# A minibinder for a Kaistella pyrophosphokinase

The target was 2-amino-4-hydroxy-6-hydroxymethyldihydropteridine pyrophosphokinase from Kaistella.

Target sequence: MSQHEVTLLLGSNVGNTENNIKTAIRLLEAKIGTIIARTEMITTEPVEFDSNNFFCNIAIVIKTQYSPISLLKQLKAFERLMGRSTDTSVSKIYEDRIIDIDVIFFDKISFYSTELIIPHEKHLHQREFSRRLLDELMNIKKQ

Starting binder: EVLYFRFSEDVDPAQVADLAPEVKTEADRKRFYKSIKELLAKTKDPEKRAELEALLAEVKEQI

The two are predicted to dock like this:
């Protein structure tokens, strides 16, 4: 059976951000596929006084049998599931930002659709932290 | 709707074939067909070429 090599970028900035990332990784391994590479987690302390939330990001490579849109639907379902597991006494902002999972690369293809654009232009060209993580992954995969 | 596909020359033809579920309209099929032809043109491995030719024939039957 075909296995697709997919690069994902995970981010969290609400609640216990490191735990949110760890939980998302466990769900991905349980439901989506085998993780074959991962960066170190980047944790950034809050810059503003109005938040105790750390920003946390990681990039991973996962092997999966899902096609691009089917994968996107699964990832969006995970984002909703984790958001629903948040204590409802927390603001709606926290619920909407528990976890973000973005598809950056899917195999060695370009796939442009109304729902999904691969490679992910914003992370590749507009976000410094994303480029650092993706560069780290590239070095790991060469090993 | 899929606006286009593009493949690196070292992609596995089976991975290309696995994109078929994303191909829903006649316009999508024509784009998929064209993109596979472009990949075939730059593919040297005889086994990969044979797989891509079979896939092209299959897709063409649906156009």
């Amino acid at each position: 059976m075909s296995q697709h090599e997919v690069t994902l970028l995970l981010g969290s900035n609400v609640g216990n951000t490191e735990n949110n990332i760890k939980t998302a990784i466990r769900l991905l391994e349980a439901k989506i596929g085998t993780i074959i590479a991962r960066t170190e987690m980047i944790t950034t302390e809050p810059v503003e006084f109005d938040s105790n939330n750390f920003f946390c990001n990681i990039a991973i490579v996962i092997k999966t049998q899902y096609s691009p849109i089917s994968l996107l639907k699964q990832l969006k379902a995970f984002e909703r599931l984790m958001g629903r597991s948040t204590d409802t006494s927390v603001s709606k902002i926290y619920e909407d930002r528990i976890i973000d999972i973005d598809v950056i690369f899917f195999d060695k293809i370009s796939f442009y659709s109304t729902e999904l654009i691969i490679p992910h232009e914003k992370h590749l060209h507009q976000r410094e932290f994303s480029r650092r993580l993706l560069d780290e992954l590239m070095n790991i995969k060469k090993q | 709707e899929v606006l286009y596909f593009r493949f690196s020359e070292d992609v596995d033809p089976a991975q290309v074939a696995d994109l078929a579920p994303e191909v829903k309209t006649e316009a999508d099929r024509k784009r998929f067909y064209k993109s596979i032809k472009e990949l075939l043109a730059k593919t040297k491995d005889p086994e990969k070429r044979a797989e891509l030719e079979a896939l092209l024939a299959e897709v063409k039957e649906q156009i």

All structures were computed, and every effect on binding is a prediction, untested by experiment.

## 1. E1F and V2T

We began at the binder's N-terminus, where Glu1 made a backbone hydrogen bond with target Thr114 and Val2 rested against target Phe111. With E1F and V2T, predicted affinity decreased. Phe1 lay against target Thr114 and Glu115 without the hydrogen bond, while Thr2 only brushed Tyr112 and Ser113. Either loss could have mattered. The starting sequence remained our working design.

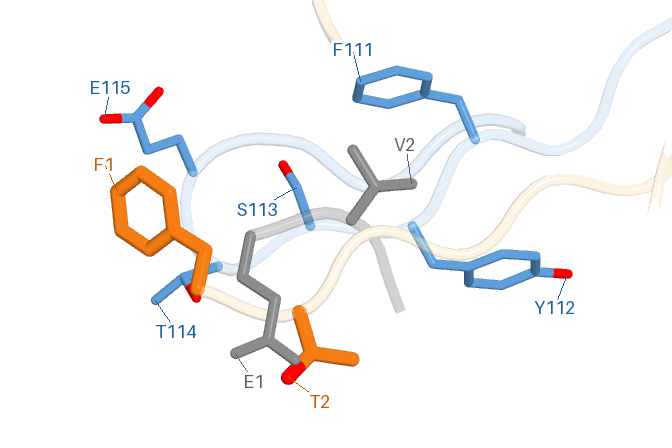
E1F and V2T beside target Phe111 through Glu115, with old side chains in gray, new ones in orange and target residues in blue. Dashes in these pictures mark polar contacts in a single prediction; the text goes by what most predictions agree on, which may be fewer bonds.

## 2. V2T and A14G

V2T returned, again replacing the valine beside target Phe111, now with A14G, at an alanine whose backbone hydrogen-bonded to target Ser2. The pair was predicted to be tolerated, with little change, and was not adopted. Both new residues only grazed the target, and binder Gln15 lost its bond to the backbone of target Gln3. Those contacts seemed dispensable, which cast suspicion on E1F in step 1.

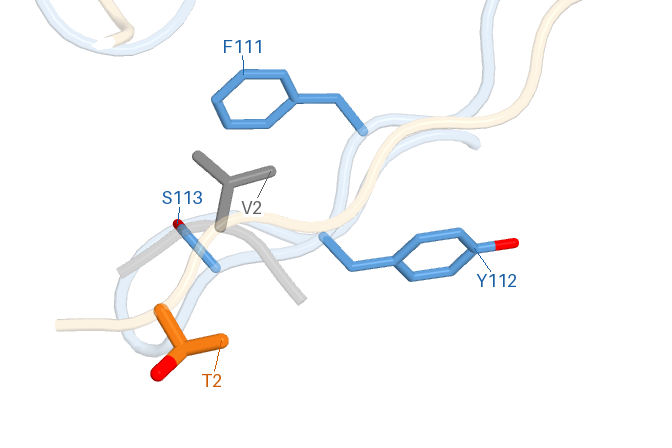
V2T near target Phe111, Tyr112 and Ser113.

## 3. L3F and L19D

Binder Leu3 shared a backbone hydrogen bond with target Tyr112, and Leu19, in the first helix, leaned on target Pro68 and Ile109. Together, L3F and L19D were predicted to be severely damaging. The variant could not be placed reliably on the target. Burying a charge against nonpolar side chains was a plausible cost, though the bulkier Phe3 may have contributed.

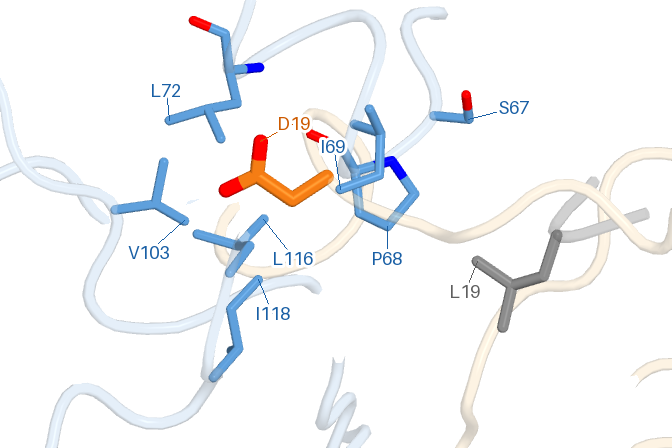
L19D laid onto the earlier pose, with target residues including Ser67, Pro68 and Ile69.

## 4. D18N and E22R

Further along the helix face came D18N and E22R. Asp18 hydrogen-bonded to target Ser2 and His4. Glu22 bonded to target Ser67 and the Ile69 backbone, and touched Pro68 and Phe111. Predicted affinity fell sharply, leaving no dependable pose. A carboxylate suits the exposed backbone NH groups at the start of a helix, where target Ile69 sat, and arginine probably could not fill that role.

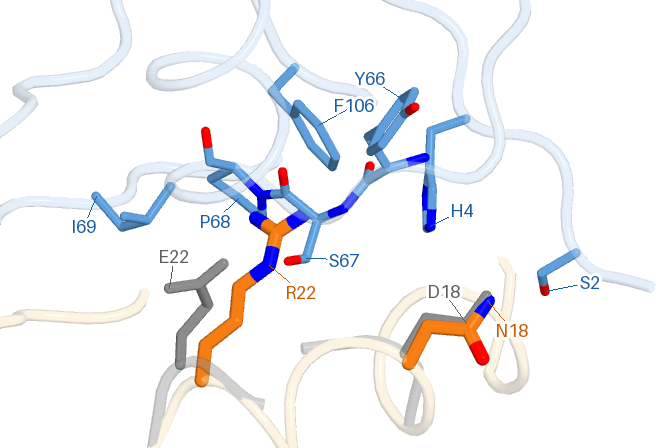
E22R and D18N laid onto the earlier pose, with target Ser2, His4, Ser67, Pro68 and Ile69 among the residues drawn.

## 5. F7V and E22T

Next, F7V changed a phenylalanine on the binder's strand that lay against target Ile109, and E22T changed the glutamate at target Ser67 and Ile69. This was a far poorer predicted binder, and its placement was uncertain. Both side chains had become shorter, so either might have fallen short of its partners.

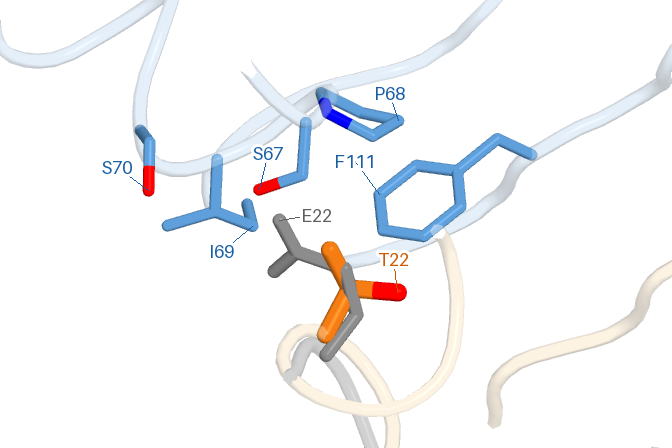
E22T beside target Ser67 through Ser70 and Phe111.

## 6. D18E and L19M

D18E lengthened the acid bonded to target Ser2 and His4, while L19M replaced the leucine against target Pro68 and Ile109. The modelled interaction got weaker, and no trustworthy pose emerged. Charge and hydrophobicity had been preserved, so side-chain length or shape may have mattered at one of these sites.

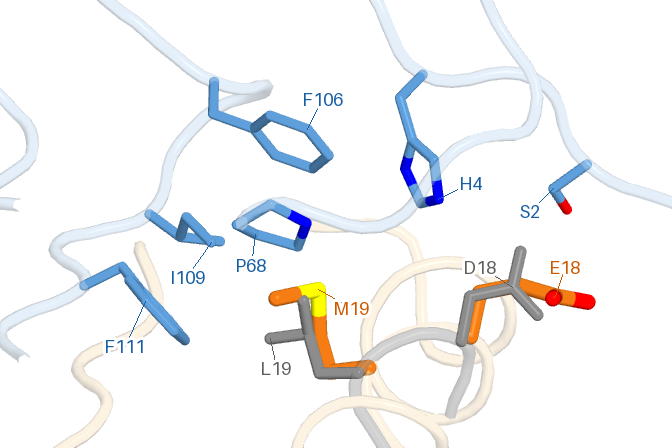
D18E and L19M with target Ser2, His4, Pro68, Phe106, Ile109 and Phe111.

## 7. S8A and E22A

Binder Ser8 touched target Lys108 and bonded to it backbone to backbone, while Glu22 held target Ser67 and Ile69. With S8A and E22A, predicted affinity was much lower, and the binding mode was unresolved. Alanine could still offer backbone bonds at position 8 but could not replace the glutamate's side-chain bonds, making E22A the likelier cause.

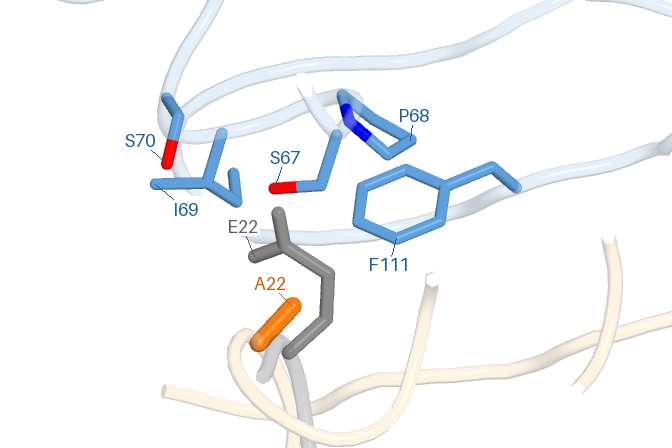
E22A near target Ser67 through Ser70 and Phe111.

## 8. Y4I and L19Y

Binder Tyr4 paired its backbone with target Tyr112 and rested against it, while Leu19 covered target Pro68 and Ile109. Y4I and L19Y were predicted to be advantageous, and both entered the working design.

Ile4 kept the same contacts. Tyr19 retained leucine's partners, reached target His4 and Phe106, and hydrogen-bonded to Asp107. Elsewhere, binder Phe5 met target Ile109, Ser8 added a bond to the Lys108 backbone, and Glu22 gained one to the Ser70 backbone while leaving Phe111. Tyrosine's broad ring and polar tip offered an attractive explanation, although the two substitutions were not separated.

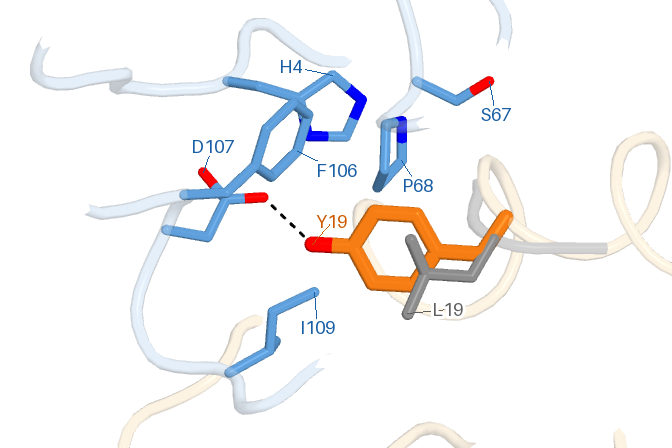
L19Y among target His4, Ser67, Pro68, Phe106, Asp107 and Ile109.

## 9. V2T and F7I

In the new working design, Val2 only skimmed target Tyr112 through Thr114, and Phe7 still lay on target Ile109. V2T with F7I made the modelled interaction much weaker. Thr2 stayed peripheral and Ile7 still reached Ile109, but binder Ser8 lost a bond to target Lys108, Gln15 lost its bond to Asp107, and Tyr19 left Pro68. Since V2T had been tolerated earlier, the phenyl ring may have been supporting the surrounding interface.

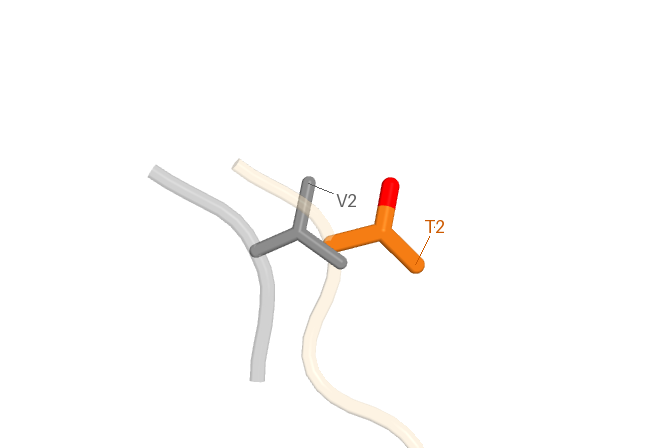
V2T, with no target residue close enough to be drawn.

## 10. I4V and R6A

I4V and R6A trimmed the binder's strand. Ile4 and Arg6 had backbone bonds to target Tyr112 and Ser110, respectively, and each also rested on its partner. Predicted affinity decreased. The backbone bonds survived and Val4 still met Tyr112, but Ala6 no longer covered Ser110. Side-chain coverage apparently added something beyond strand pairing.

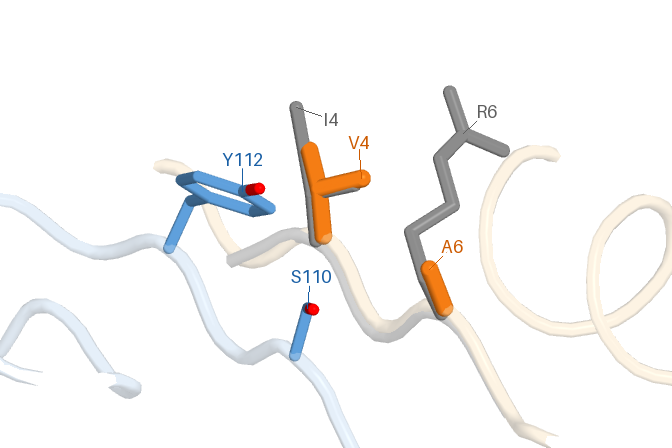
I4V and R6A opposite target Ser110 and Tyr112.

## 11. L3Y and R6T

By now binder Leu3 nestled against target Phe111 and Ser113, with Arg6 still paired to target Ser110. L3Y and R6T gave a much poorer predicted binder, with no reliable pose. As in step 3, an aromatic ring at position 3 accompanied a large loss. Crowding was one possibility, but R6T could not be excluded.

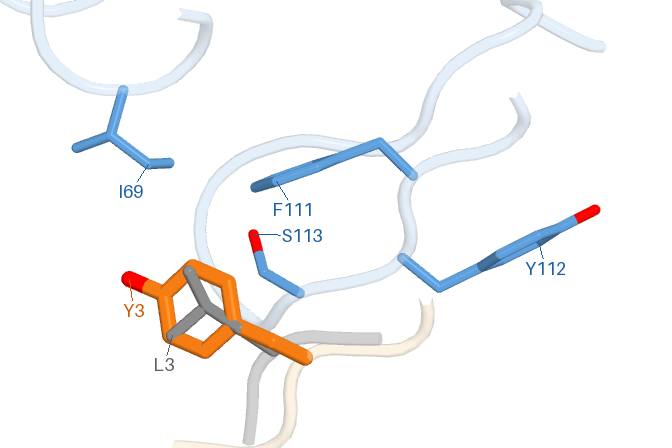
L3Y near target Ile69, Phe111, Tyr112 and Ser113.

## 12. E1K and L3S

E1K reversed the charge of a residue that only brushed target Ser113 and Thr114, and L3S replaced the leucine against target Phe111 and Ser113. The combination was predicted to be damaging. Lys1 formed a salt bridge with target Glu115, while Ser3 kept only the Phe111 contact. An exposed ion pair may have been too little compensation for the lost nonpolar bulk.

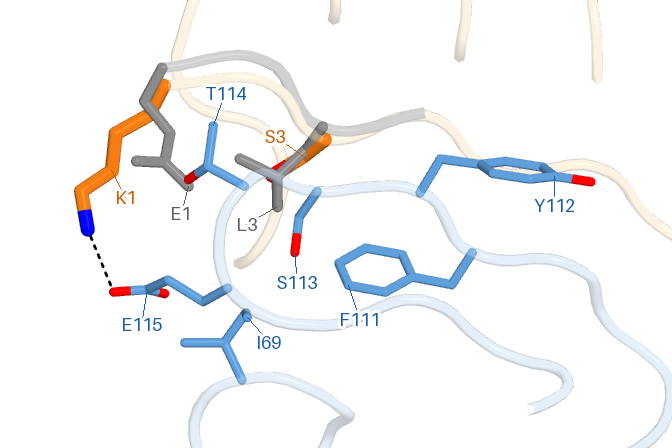
L3S and E1K beside target Ile69 and Phe111 through Glu115.

## 13. E1R and F7Y

E1R again changed the glutamate lying loosely by target Ser113 and Thr114, and F7Y added a hydroxyl to the ring against target Ile109. Predicted affinity dropped steeply. With the pose uncertain, contacts could not explain why, though a hydroxyl might have been costly in nonpolar surroundings.

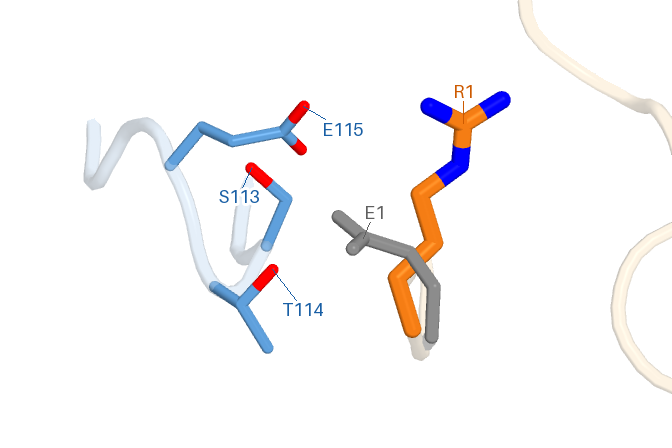
E1R near target Ser113, Thr114 and Glu115.

## 14. V2I and Q15Y

Binder Val2 sat at the fringe of target Tyr112 through Thr114. Gln15 touched target His4 and hydrogen-bonded to Asp107 and the Gln3 backbone. After V2I and Q15Y, the modelled interaction was far weaker, and the binder found no convincing position. Given how little position 2 touched, swapping glutamine's flexible amide for a rigid ring seemed the likelier problem.

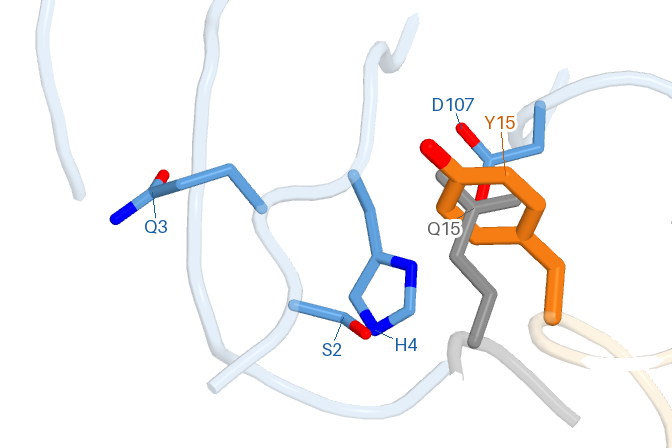
Q15Y with target Ser2, Gln3, His4 and Asp107.

## 15. Y19L and E58F

Y19L reversed an earlier substitution, removing the tyrosine that touched target His4, Pro68, Phe106 and Ile109 and bonded to Asp107. It came with E58F, at a binder position without steady target contact. Predicted affinity was much lower.

Leu19 reached only target Pro68 and Ile109, and binder Phe5 lost Ile109, though Glu1 gained a bond to target Thr114. Phe58 stayed off the interface. This strengthened the case for Tyr19, although E58F could have affected the binder's fold.

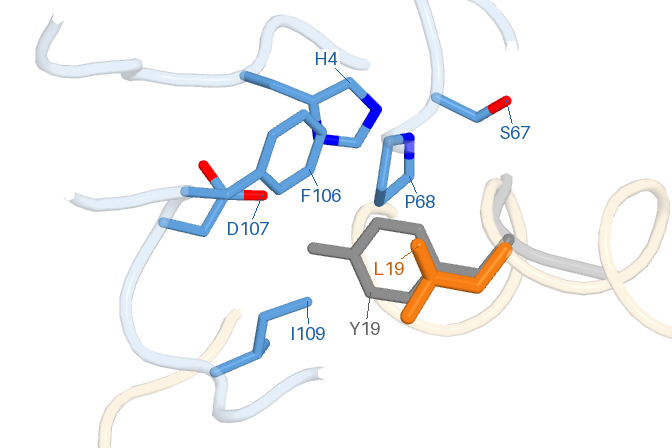
Y19L among target His4, Ser67, Pro68, Phe106, Asp107 and Ile109.

## 16. R6I and E22S

R6I replaced the arginine paired with target Ser110, and E22S replaced the glutamate bonded to target Ser67 and the backbones of Ile69 and Ser70. The result was a poorer predicted binder. Ile6 kept its pairing and added contact with target Tyr112, and binder Glu1 bonded to Thr114. Ser22, however, held only Ser67. Losing the helix backbone bonds probably outweighed those additions.

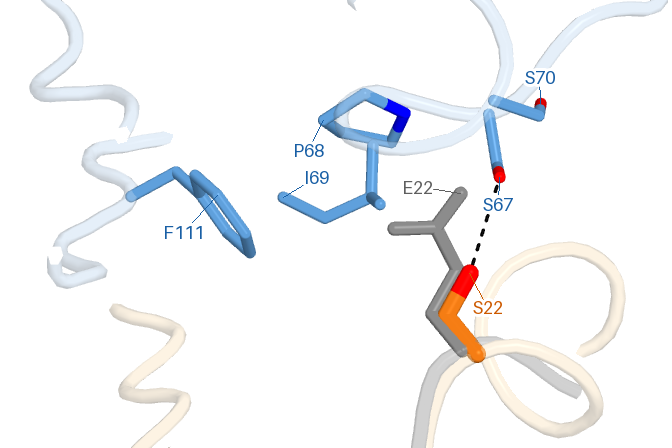
E22S beside target Ser67 through Ser70 and Phe111.

## 17. L3I and D10E

Then came L3I, at the leucine against target Phe111 and Ser113, and D10E, at an aspartate touching target Lys108. Predicted affinity increased, and both substitutions joined the working design.

Ile3 kept Phe111, while Glu10 only grazed Lys108. Binder Phe5 gained target Pro68 and Glu9 met Lys108, but Ser8 lost its hydrogen bonds there. This mixed exchange did not clearly explain the gain.

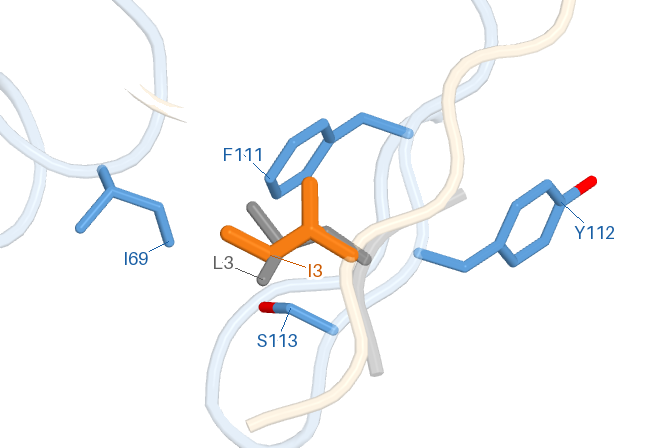
L3I near target Ile69, Phe111, Tyr112 and Ser113.

## 18. I3V and F7L

I3V and F7L shrank the binder residues resting on target Phe111 and Ile109, respectively. They were predicted to be strongly damaging. Val3 still met Phe111, but Leu7 scarcely reached Ile109. Binder Tyr19 left target Pro68 and Glu9 left Lys108, while Ser8 and Val11 moved against Lys108 and Arg6 against Ser110. The echo of step 9 suggested again that Phe7 helped seat its neighbors.

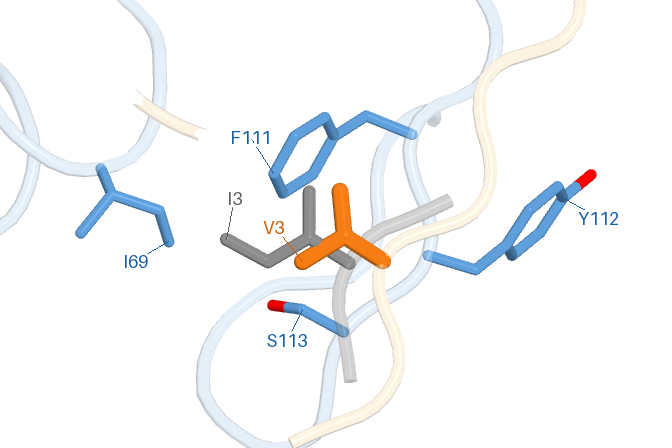
I3V near target Ile69, Phe111, Tyr112 and Ser113.

## 19. D12T and D28N

D12T, in a binder loop, and D28N, in the second helix, replaced aspartates with no steady target contact. The modelled interaction got stronger, and both were kept.

Neither new residue engaged the target steadily. Binder Ser8 regained its hydrogen bonds and contact with target Lys108, while Glu9 lost Lys108, Phe5 lost Pro68 and Ala14 lost its bond to Ser2. Any benefit was presumably indirect, perhaps through loop shape or reduced negative charge.

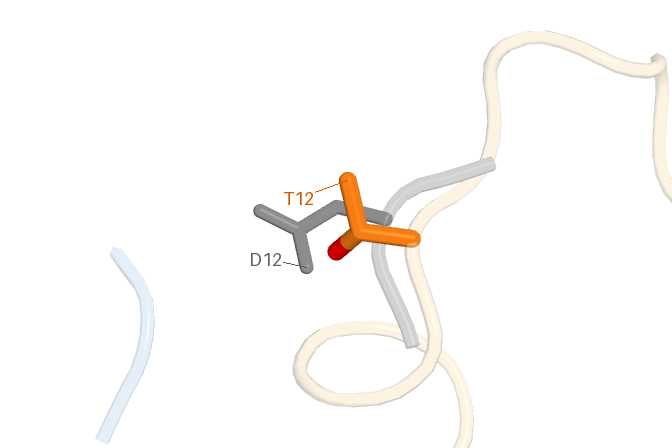
D12T, with no target residue near enough to be drawn.

## The resulting design

The best design carried L3I, Y4I, D10E, D12T, L19Y and D28N. It was a far better predicted binder than the start, with a confidently modelled interface.

Final binder: EVIIFRFSEEVTPAQVADYAPEVKTEANRKRFYKSIKELLAKTKDPEKRAELEALLAEVKEQI

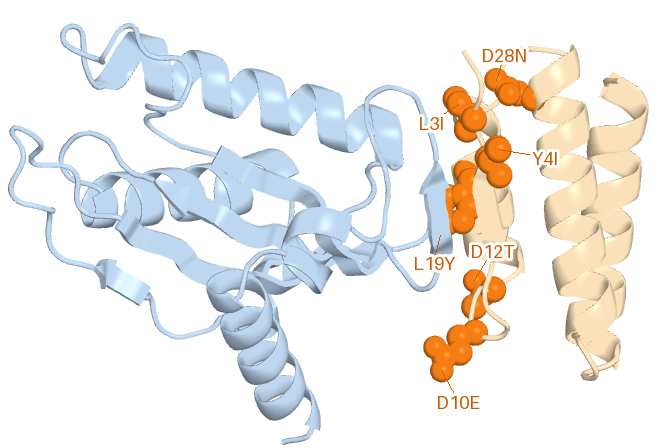
The whole final complex, with the target in pale blue, the binder in pale orange and the changed side chains as orange spheres.

## What this target wants

The predictions favored a binder strand paired along the target's strand, with Ile4, Arg6 and Ser8 bonding to the backbones of target Tyr112, Ser110 and Lys108. Nonpolar binder side chains covered the residues between, with Ile3 on Phe111, Phe7 on Ile109 and Phe5 on both. Isoleucine at positions 3 and 4 and arginine at 6 were the choices that lasted.

On the binder's helix, they favored tyrosine at 19, spanning target His4, Phe106 and Ile109 and bonding to Asp107. They also favored glutamate at 22, long enough to reach Ser67 and the Ile69 and Ser70 backbones. The polar Gln15 and Asp18 completed that face, bonding to Asp107 and to Ser2 and His4, respectively.

Because substitutions came in pairs, individual blame remained an inference. Still, every variant that replaced Phe7 or Glu22 had lower predicted affinity. The models also argued against aromatic or very small residues at position 3, aspartate at 19, a bulky ring at 15, and trading nonpolar coverage for a salt bridge at the binder's tip.